Researcher: An arginine stands out in this site, near the start of a helix and directly beside an oppositely charged aspartate. The target is integration host factor subunit alpha, part of a bacterial DNA-bending protein, and the binder is an antibody Fv.

The target sequence is: MALTKAEMSEYLFDKLGLSKRDAKELVELFFEEIRRALENGEQVKLSGFGNFDLRDKNQRPGRNPKTGEDIPITARRVVTFRPGQKLKSRVENASPKDE

The starting heavy and light chains are: VH: QVQLVQSGAEVKKPGSSVKVSCKASGGTISDQVISWVRQAPGQGLEWMGWIVPFLGTTNYAQKFQGRVIITADESSNTAYMELNSLKSEDTAVYYCAKLSPPKDPSGRDSSRTVLDIWGQGTMVTVSS VL: DIVLTQTPLSLPVSLGDQASISCRSSQSLLDSDGDTLLHWYLQKPGQSPKLLIYKVSNRFSGVPDRFSGSGSGTDFTLKISRVEAEDLGVYFCSQNTQLFPTTFGAGTKLELK

In silico complex, binder last:
Amino acid sequence: MALTKAEMSEYLFDKLGLSKRDAKELVELFFEEIRRALENGEQVKLSGFGNFDLRDKNQRPGRNPKTGEDIPITARRVVTFRPGQKLKSRVENASPKDE
Amino acid sequence: QVQLVQSGAEVKKPGSSVKVSCKASGGTISDQVISWVRQAPGQGLEWMGWIVPFLGTTNYAQKFQGRVIITADESSNTAYMELNSLKSEDTAVYYCAKLSPPKDPSGRDSSRTVLDIWGQGTMVTVSS
Amino acid sequence: DIVLTQTPLSLPVSLGDQASISCRSSQSLLDSDGDTLLHWYLQKPGQSPKLLIYKVSNRFSGVPDRFSGSGSGTDFTLKISRVEAEDLGVYFCSQNTQLFPTTFGAGTKLELK
Repeated sequence: MALTKAEMSEYLFDKLGLSKRDAKELVELFFEEIRRALENGEQVKLSGFGNFDLRDKNQRPGRNPKTGEDIPITARRVVTFRPGQKLKSRVENASPKDE
Repeated sequence: QVQLVQSGAEVKKPGSSVKVSCKASGGTISDQVISWVRQAPGQGLEWMGWIVPFLGTTNYAQKFQGRVIITADESSNTAYMELNSLKSEDTAVYYCAKLSPPKDPSGRDSSRTVLDIWGQGTMVTVSS
Repeated sequence: DIVLTQTPLSLPVSLGDQASISCRSSQSLLDSDGDTLLHWYLQKPGQSPKLLIYKVSNRFSGVPDRFSGSGSGTDFTLKISRVEAEDLGVYFCSQNTQLFPTTFGAGTKLELK
């Protein structure tokens, strides 16, 4: 049981009175904006929810576990999500499932 | 039905800014998608941008990117459009309008919503 | 952006005349769902625009049947079978084939001779 983009689209369809197509495209646009910002090296700050941050990992020694060959682990950019205080508090204070 | 009532006419000097308000009644501003459209005297309509207050997102036409700021205030039930670095070419009537699905006698849904409910317009005159 | 070109820009008429207004788009307005997202607005003097026709040929609520829209692809026409005084004003075609931006034609002013 997981929240999906399709279910978010249905919620926006009902909430905003948009057509189903517009609601779907709005959800896609929201996540595309986040993807584009991160791809461009920008932090994403969603007030009342959390932040997406970027962390660069430097090249470091590594090894092929099958051959034993030394193969450096390449530098790469990693995305992390840090929940905001409001989100943390709401999750911590949620009631256990009723059943 | 949602109604949109805009602030009154303004006269501005070049280089200054204007902030036009659009108050919603008969509904909550965060339930709407509000576009801003302008019309220079004797000219056509030009889409400037929109806000989805529930999501806190905005999108602007490329021509206005960097000069326009569209906001909404849920407590006052009002959307705003601020246009900076005004020029004489910015003299126009500024409209807010909300997206709605059109209704027809057959009850068929549209595949897209349209600009259905418009405010009365706000004349902004930029003169030296 | 999709450009809409209206002709004529001014259309003088007598009451009772048939009127015809053309709108041409720079690219097809057919979307992936098979809808053609061309709309018509009427702006009467001193008023904000009001939706008249959506998706080429569908009359909006309260629009008289003397208004009809037609066309496909890139070429569209609005017709008024018998012009009445309340029909005077500026007609705009509009498209929203993508979520944004909405774009508009330059307008056709329907006015008395």

Modeller: Every structure and outcome here is computed, and none has been checked by experiment. Numbering is sequential along each chain, with no antibody scheme applied. The target offers a helix ending around Lys15 and Leu16, a loop from Gly17 to Ser19, and a second helix that runs from charged Arg21, Asp22 and Glu25 to hydrophobic Leu26, Leu29 and Phe30.

Researcher: How does heavy Arg112Ser + light Ser32Glu fare?

Modeller: It is predicted to bind far worse than the start. Arg112, in CDR-H3, forms salt bridges with target Asp22 and Glu25, while light Ser32 has no steady contact. The mutant cannot be placed reliably. Losing both bridges is a plausible cause, though the added glutamate may contribute.

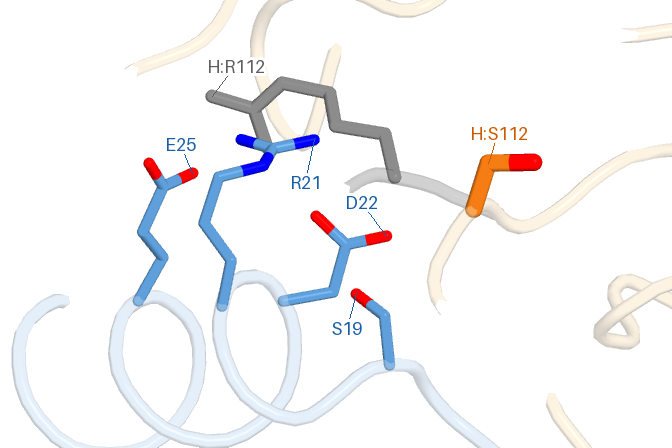
Heavy Arg112Ser near target Ser19, Arg21, Asp22 and Glu25, with the old side chain gray, the new one orange and target residues blue. Throughout, dashed lines are the polar contacts of just the one model drawn; only those that persist from model to model count as bonds in the text.

Researcher: And heavy Asp31Ile + light Asp33Asn?

Modeller: That mutant ranks worse. Heavy Asp31 in CDR-H1 pairs with target Lys15, and light Asp33 in CDR-L1 with target Arg21. Both replacements remove a negative charge facing a positive one, which probably hurts, but the new pose is too uncertain to say which matters more.

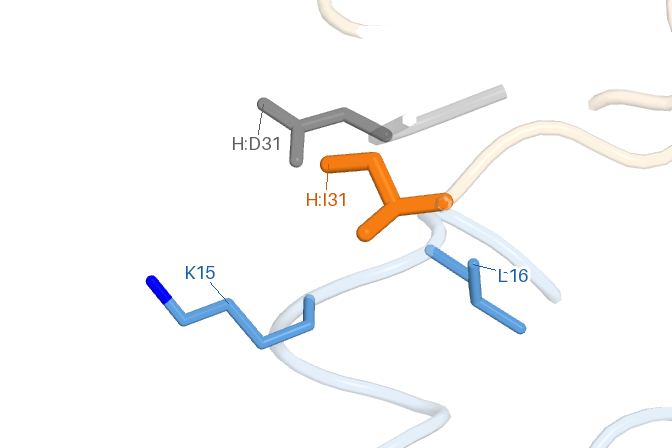
Heavy Asp31Ile beside target Lys15 and Leu16.

Researcher: What about heavy Ser111Arg?

Modeller: It underperforms in silico. Ser111 hydrogen-bonds to target Ser19 through its backbone, which arginine could also do in principle. No dependable pose emerges, so I can only suggest that a long, charged side chain fits poorly in this part of CDR-H3.

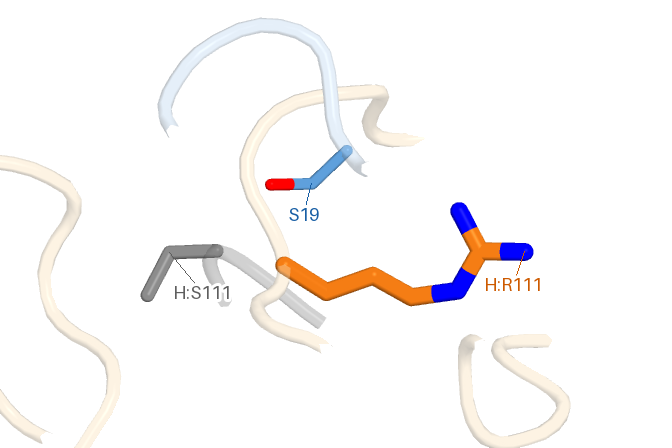
Heavy Ser111Arg beside target Ser19.

Researcher: What comes of heavy Pro101Tyr + heavy Arg112Asp?

Modeller: The modelled interaction gets much weaker. Pro101 rests against target Gly17, where tyrosine would need more room, and Asp112 would face target Asp22 and Glu25 with a like charge. Crowding and repulsion are both reasonable guesses, since the binding geometry is left unresolved.

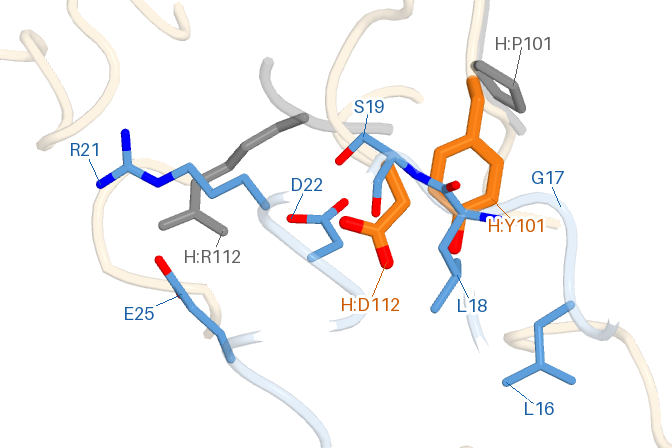
Heavy Pro101Tyr + heavy Arg112Asp, laid onto the earlier pose, with target Leu16 through Ser19, Arg21, Asp22 and Glu25.

Researcher: How about light Asp31Pro + light Phe100Val?

Modeller: The pair is expected to reduce affinity. Light Asp31 makes a salt bridge with target Arg21, and Phe100 in CDR-L3 leans on target Leu29. Proline removes the charge and constrains the backbone, while valine offers less hydrophobic surface. Either could matter, and the mutant has no trustworthy pose to distinguish them.

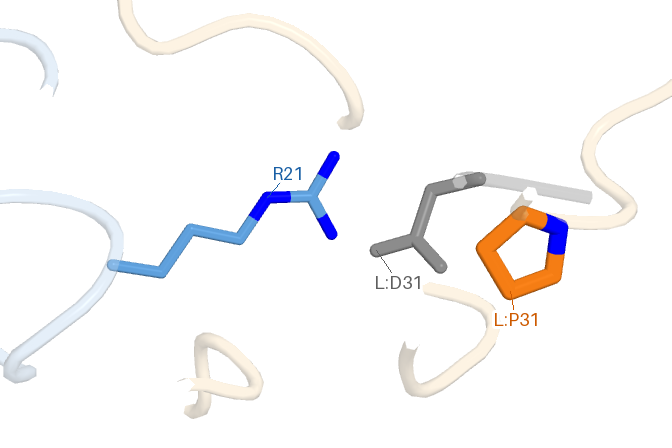
Light Asp31Pro beside target Arg21.

Researcher: What happens with heavy Phe54His + heavy Thr113Val?

Modeller: It ranks far worse. Phe54 in CDR-H2 nestles against target Tyr11, Leu12 and Lys15, while Thr113 touches target Leu18 and Ser19 and hydrogen-bonds to Asp22. Histidine makes the ring more polar, and valine drops the hydroxyl. The mutant's placement is uncertain, but each seems mismatched to its surroundings.

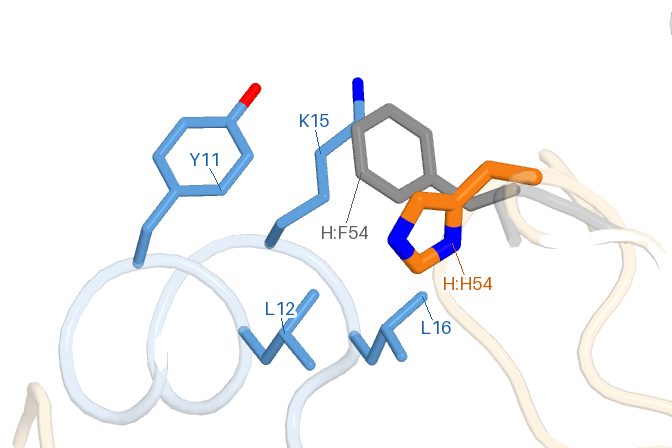
Heavy Phe54His, laid onto the earlier pose, with target Tyr11, Leu12, Lys15 and Leu16.

Researcher: And heavy Gln32Leu + heavy Thr57Met?

Modeller: This outperforms the start in silico and becomes the running best. Position 32 only grazes target Leu16, before and after. In CDR-H2, Thr57 reaches just target Phe30, whereas Met57 spans Leu26, Leu29 and Phe30. A longer, flexible nonpolar side chain suits that patch and may explain the gain, although the two replacements are not separated.

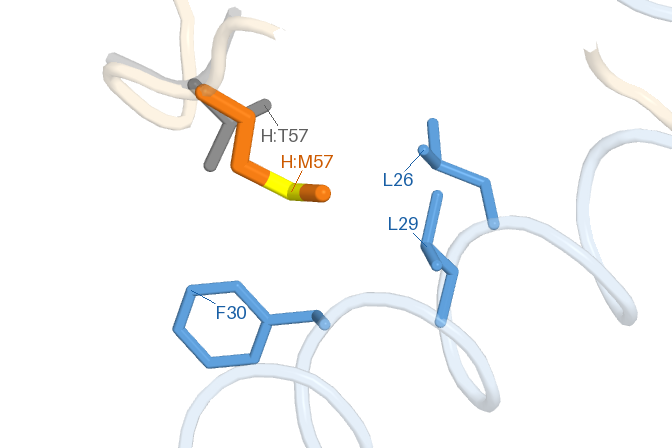
Heavy Thr57Met with target Leu26, Leu29 and Phe30.

Researcher: On that background, what does heavy Pro102Leu + heavy Thr113Asn do?

Modeller: It is predicted to bind better, and both replacements are carried forward. Asn113 keeps the contact with target Leu18 and the backbone bond to Asp22. It trades threonine's other bond to Asp22 for hydrogen bonds to Ser19 and the backbone of Gly17 and Ser19, so the amide seems well matched to this loop. Heavy Phe54 also gains target Leu16, while heavy Val33 loses Leu18. Neither residue at 102 makes steady contact, but leucine could help by altering the shape of CDR-H3.

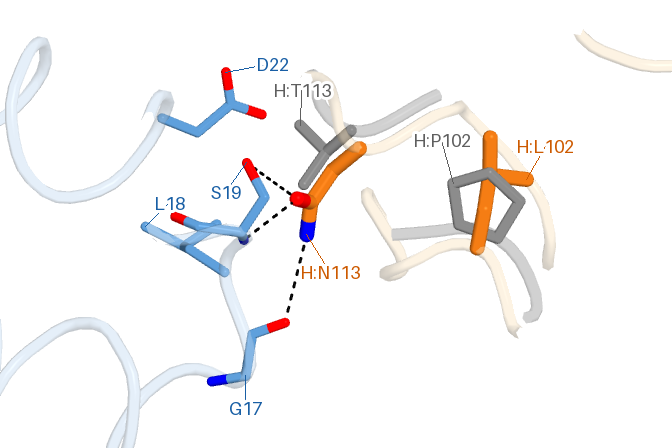
Heavy Thr113Asn + heavy Pro102Leu with target Gly17, Leu18, Ser19 and Asp22.

Researcher: What about heavy Lys103Tyr?

Modeller: It ranks about level with the running best and is not kept. Neither side chain at this CDR-H3 position engages the target consistently. Heavy Asp31 and Arg112 add packing against target Lys15 and Asp22 respectively, without apparent benefit.

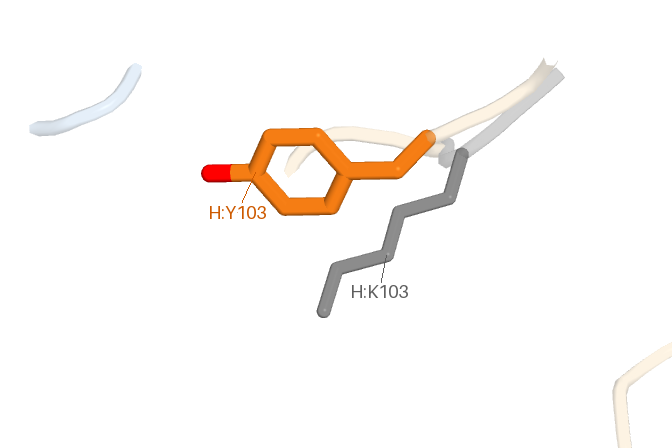
Heavy Lys103Tyr, with no target residue close enough to draw.

Researcher: And heavy Asn113Asp?

Modeller: Predicted binding is essentially unchanged, so asparagine stays. Aspartate keeps the hydrogen bonds to target Ser19 and the backbone bond to Asp22, but loses the Gly17 bond and brings a like charge near Asp22. Extra packing, including heavy Val33 returning to target Leu18, may compensate.

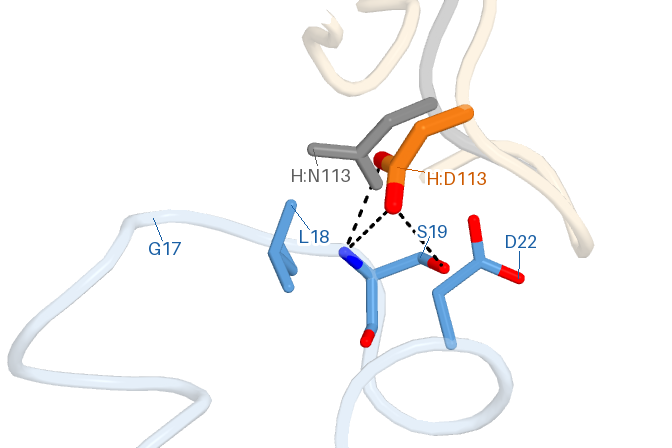
Heavy Asn113Asp with target Gly17, Leu18, Ser19 and Asp22.

Researcher: How does light Pro101Arg do?

Modeller: The modelled interaction gets stronger, making this the running best. Neither residue holds a steady target contact at this CDR-L3 position. Neighbouring light Phe100 gains target Leu18, heavy Arg112 packs against Asp22, and heavy Trp50 shifts from Leu26 to Leu29. Meanwhile heavy Phe54 loses target Leu16, and heavy Asn59 loses a hydrogen bond to Glu33. The effect looks indirect, and these contacts do not clearly explain it.

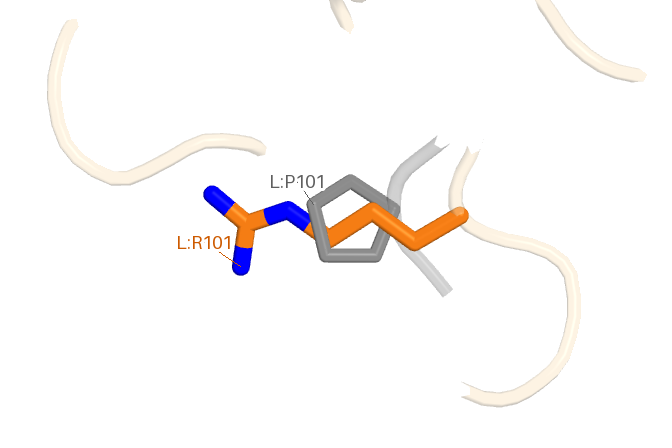
Light Pro101Arg, with no target residue close enough to draw.

Researcher: What of heavy Val33Leu + heavy Asp109Pro?

Modeller: It underperforms the running best in silico. Val33 in CDR-H1 only brushes target Leu18, whereas Leu33 settles against Leu16 and Leu18. Pro109 gives up aspartate's faint contact with target Phe13. The contacts do not account for the decline, though proline might distort CDR-H3.

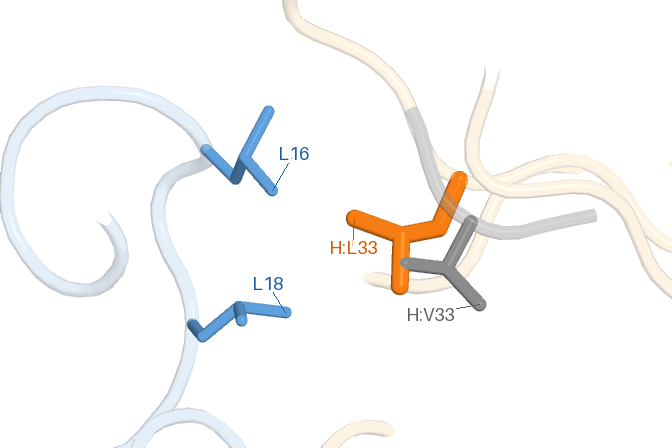
Heavy Val33Leu with target Leu16 and Leu18.

Researcher: And heavy Val52Leu + heavy Met57Thr?

Modeller: This is expected to reduce affinity sharply. Position 52 moves from target Leu26 to Leu16, and Thr57 keeps none of methionine's contacts with Leu26, Leu29 and Phe30. Heavy Trp50 also loses target Leu29, and heavy Asn113 its bond to Gly17. Despite new contacts from heavy Phe54 and Pro101, CDR-H2 seems to lose much of its hold on the hydrophobic patch, and either replacement may contribute.

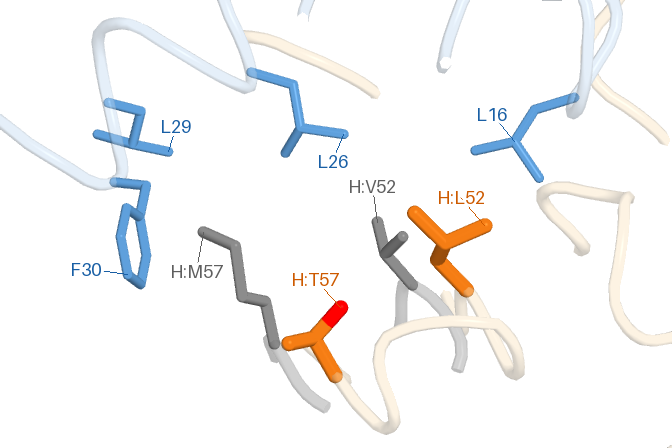
Heavy Val52Leu + heavy Met57Thr with target Leu16, Leu26, Leu29 and Phe30.

Researcher: What happens with light Leu99Arg?

Modeller: It is predicted to bind far worse. Leu99 in CDR-L3 lies against target Asp22, Glu25 and Leu26. Arginine merely skims Glu25 and Leu29, forming no salt bridge, and light Phe100 loses target Leu18. Despite the nearby acids, this spot apparently needs snug nonpolar packing.

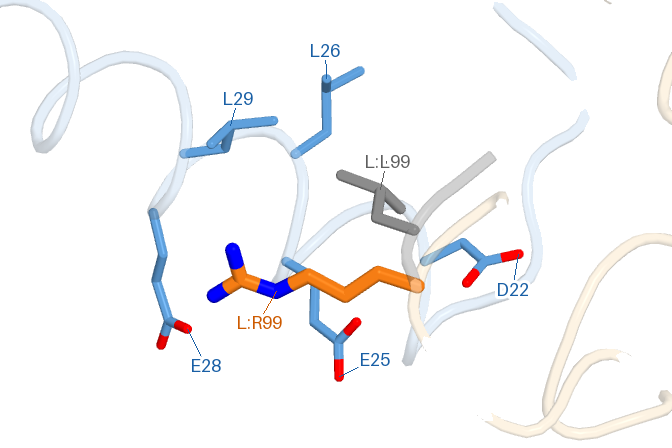
Light Leu99Arg with target Asp22, Glu25, Leu26, Glu28 and Leu29.

Researcher: How about light Asp31Glu?

Modeller: It ranks about the same, so aspartate remains. Glutamate preserves both the packing and the salt bridge with target Arg21, which heavy Arg112 now also touches. With the charge retained, the extra length appears to matter little.

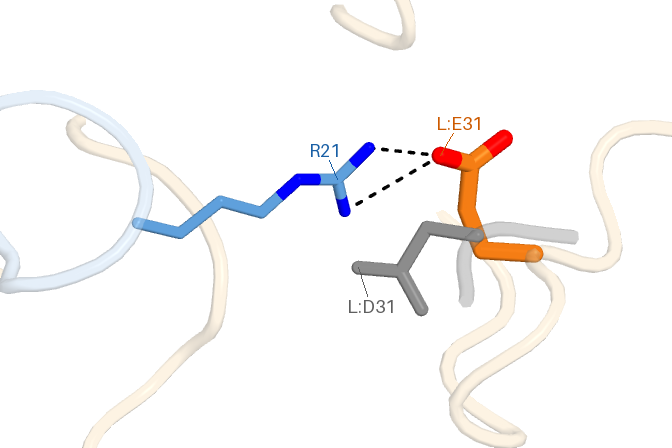
Light Asp31Glu beside target Arg21.

Researcher: And heavy Arg112His + light Ser32Ile?

Modeller: The modelled interaction weakens. His112 offers a hydrogen bond to target Asp22 in place of the salt bridges to Asp22 and Glu25, and heavy Asn113 loses its Gly17 bond. Light Ile32 packs against target Arg21, which serine hardly reaches. That gain probably cannot make up for a shorter, mostly neutral side chain at 112.

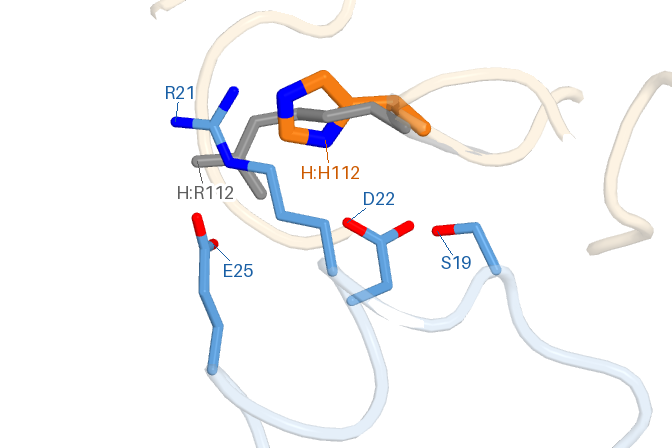
Heavy Arg112His with target Ser19, Arg21, Asp22 and Glu25.

Researcher: Which design comes out best overall?

Modeller: The one carrying heavy Gln32Leu + Thr57Met + Pro102Leu + Thr113Asn and light Pro101Arg. It ranks far better than the start, with moderate confidence in its predicted interface.

Its sequence is: VH: QVQLVQSGAEVKKPGSSVKVSCKASGGTISDLVISWVRQAPGQGLEWMGWIVPFLGMTNYAQKFQGRVIITADESSNTAYMELNSLKSEDTAVYYCAKLSPLKDPSGRDSSRNVLDIWGQGTMVTVSS VL: DIVLTQTPLSLPVSLGDQASISCRSSQSLLDSDGDTLLHWYLQKPGQSPKLLIYKVSNRFSGVPDRFSGSGSGTDFTLKISRVEAEDLGVYFCSQNTQLFRTTFGAGTKLELK

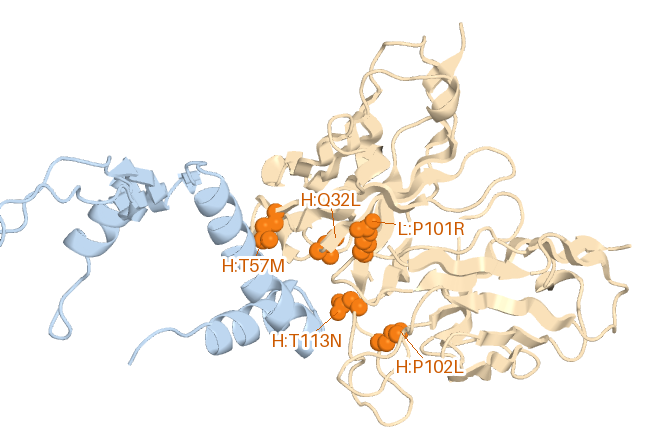
The whole final complex, with the target pale blue, the binder pale orange and side chains that differ from the start as orange spheres.

Researcher: So what does this target want from a binder?

Modeller: The predictions favor nonpolar coverage of target Leu26, Leu29 and Phe30, supplied by heavy Trp50, Val52, Leu55 and a long Met57, together with light Leu99 and Phe100. Aromatic heavy Phe54 covers target Tyr11, Leu12 and Lys15. Against the target's Gly17 to Ser19 loop, they favor serine at heavy 111 and a compact hydrogen-bonding residue at heavy 113, with asparagine and aspartate about equal.

They also favor matched charges: heavy Arg112 toward target Asp22 and Glu25, heavy Asp31 toward Lys15, and either acid at light 31 toward Arg21. The clearest things to avoid are arginine at light 99 or heavy 111. Removing the salt bridges or thinning the hydrophobic cover also looks unfavorable, though that evidence comes from paired replacements.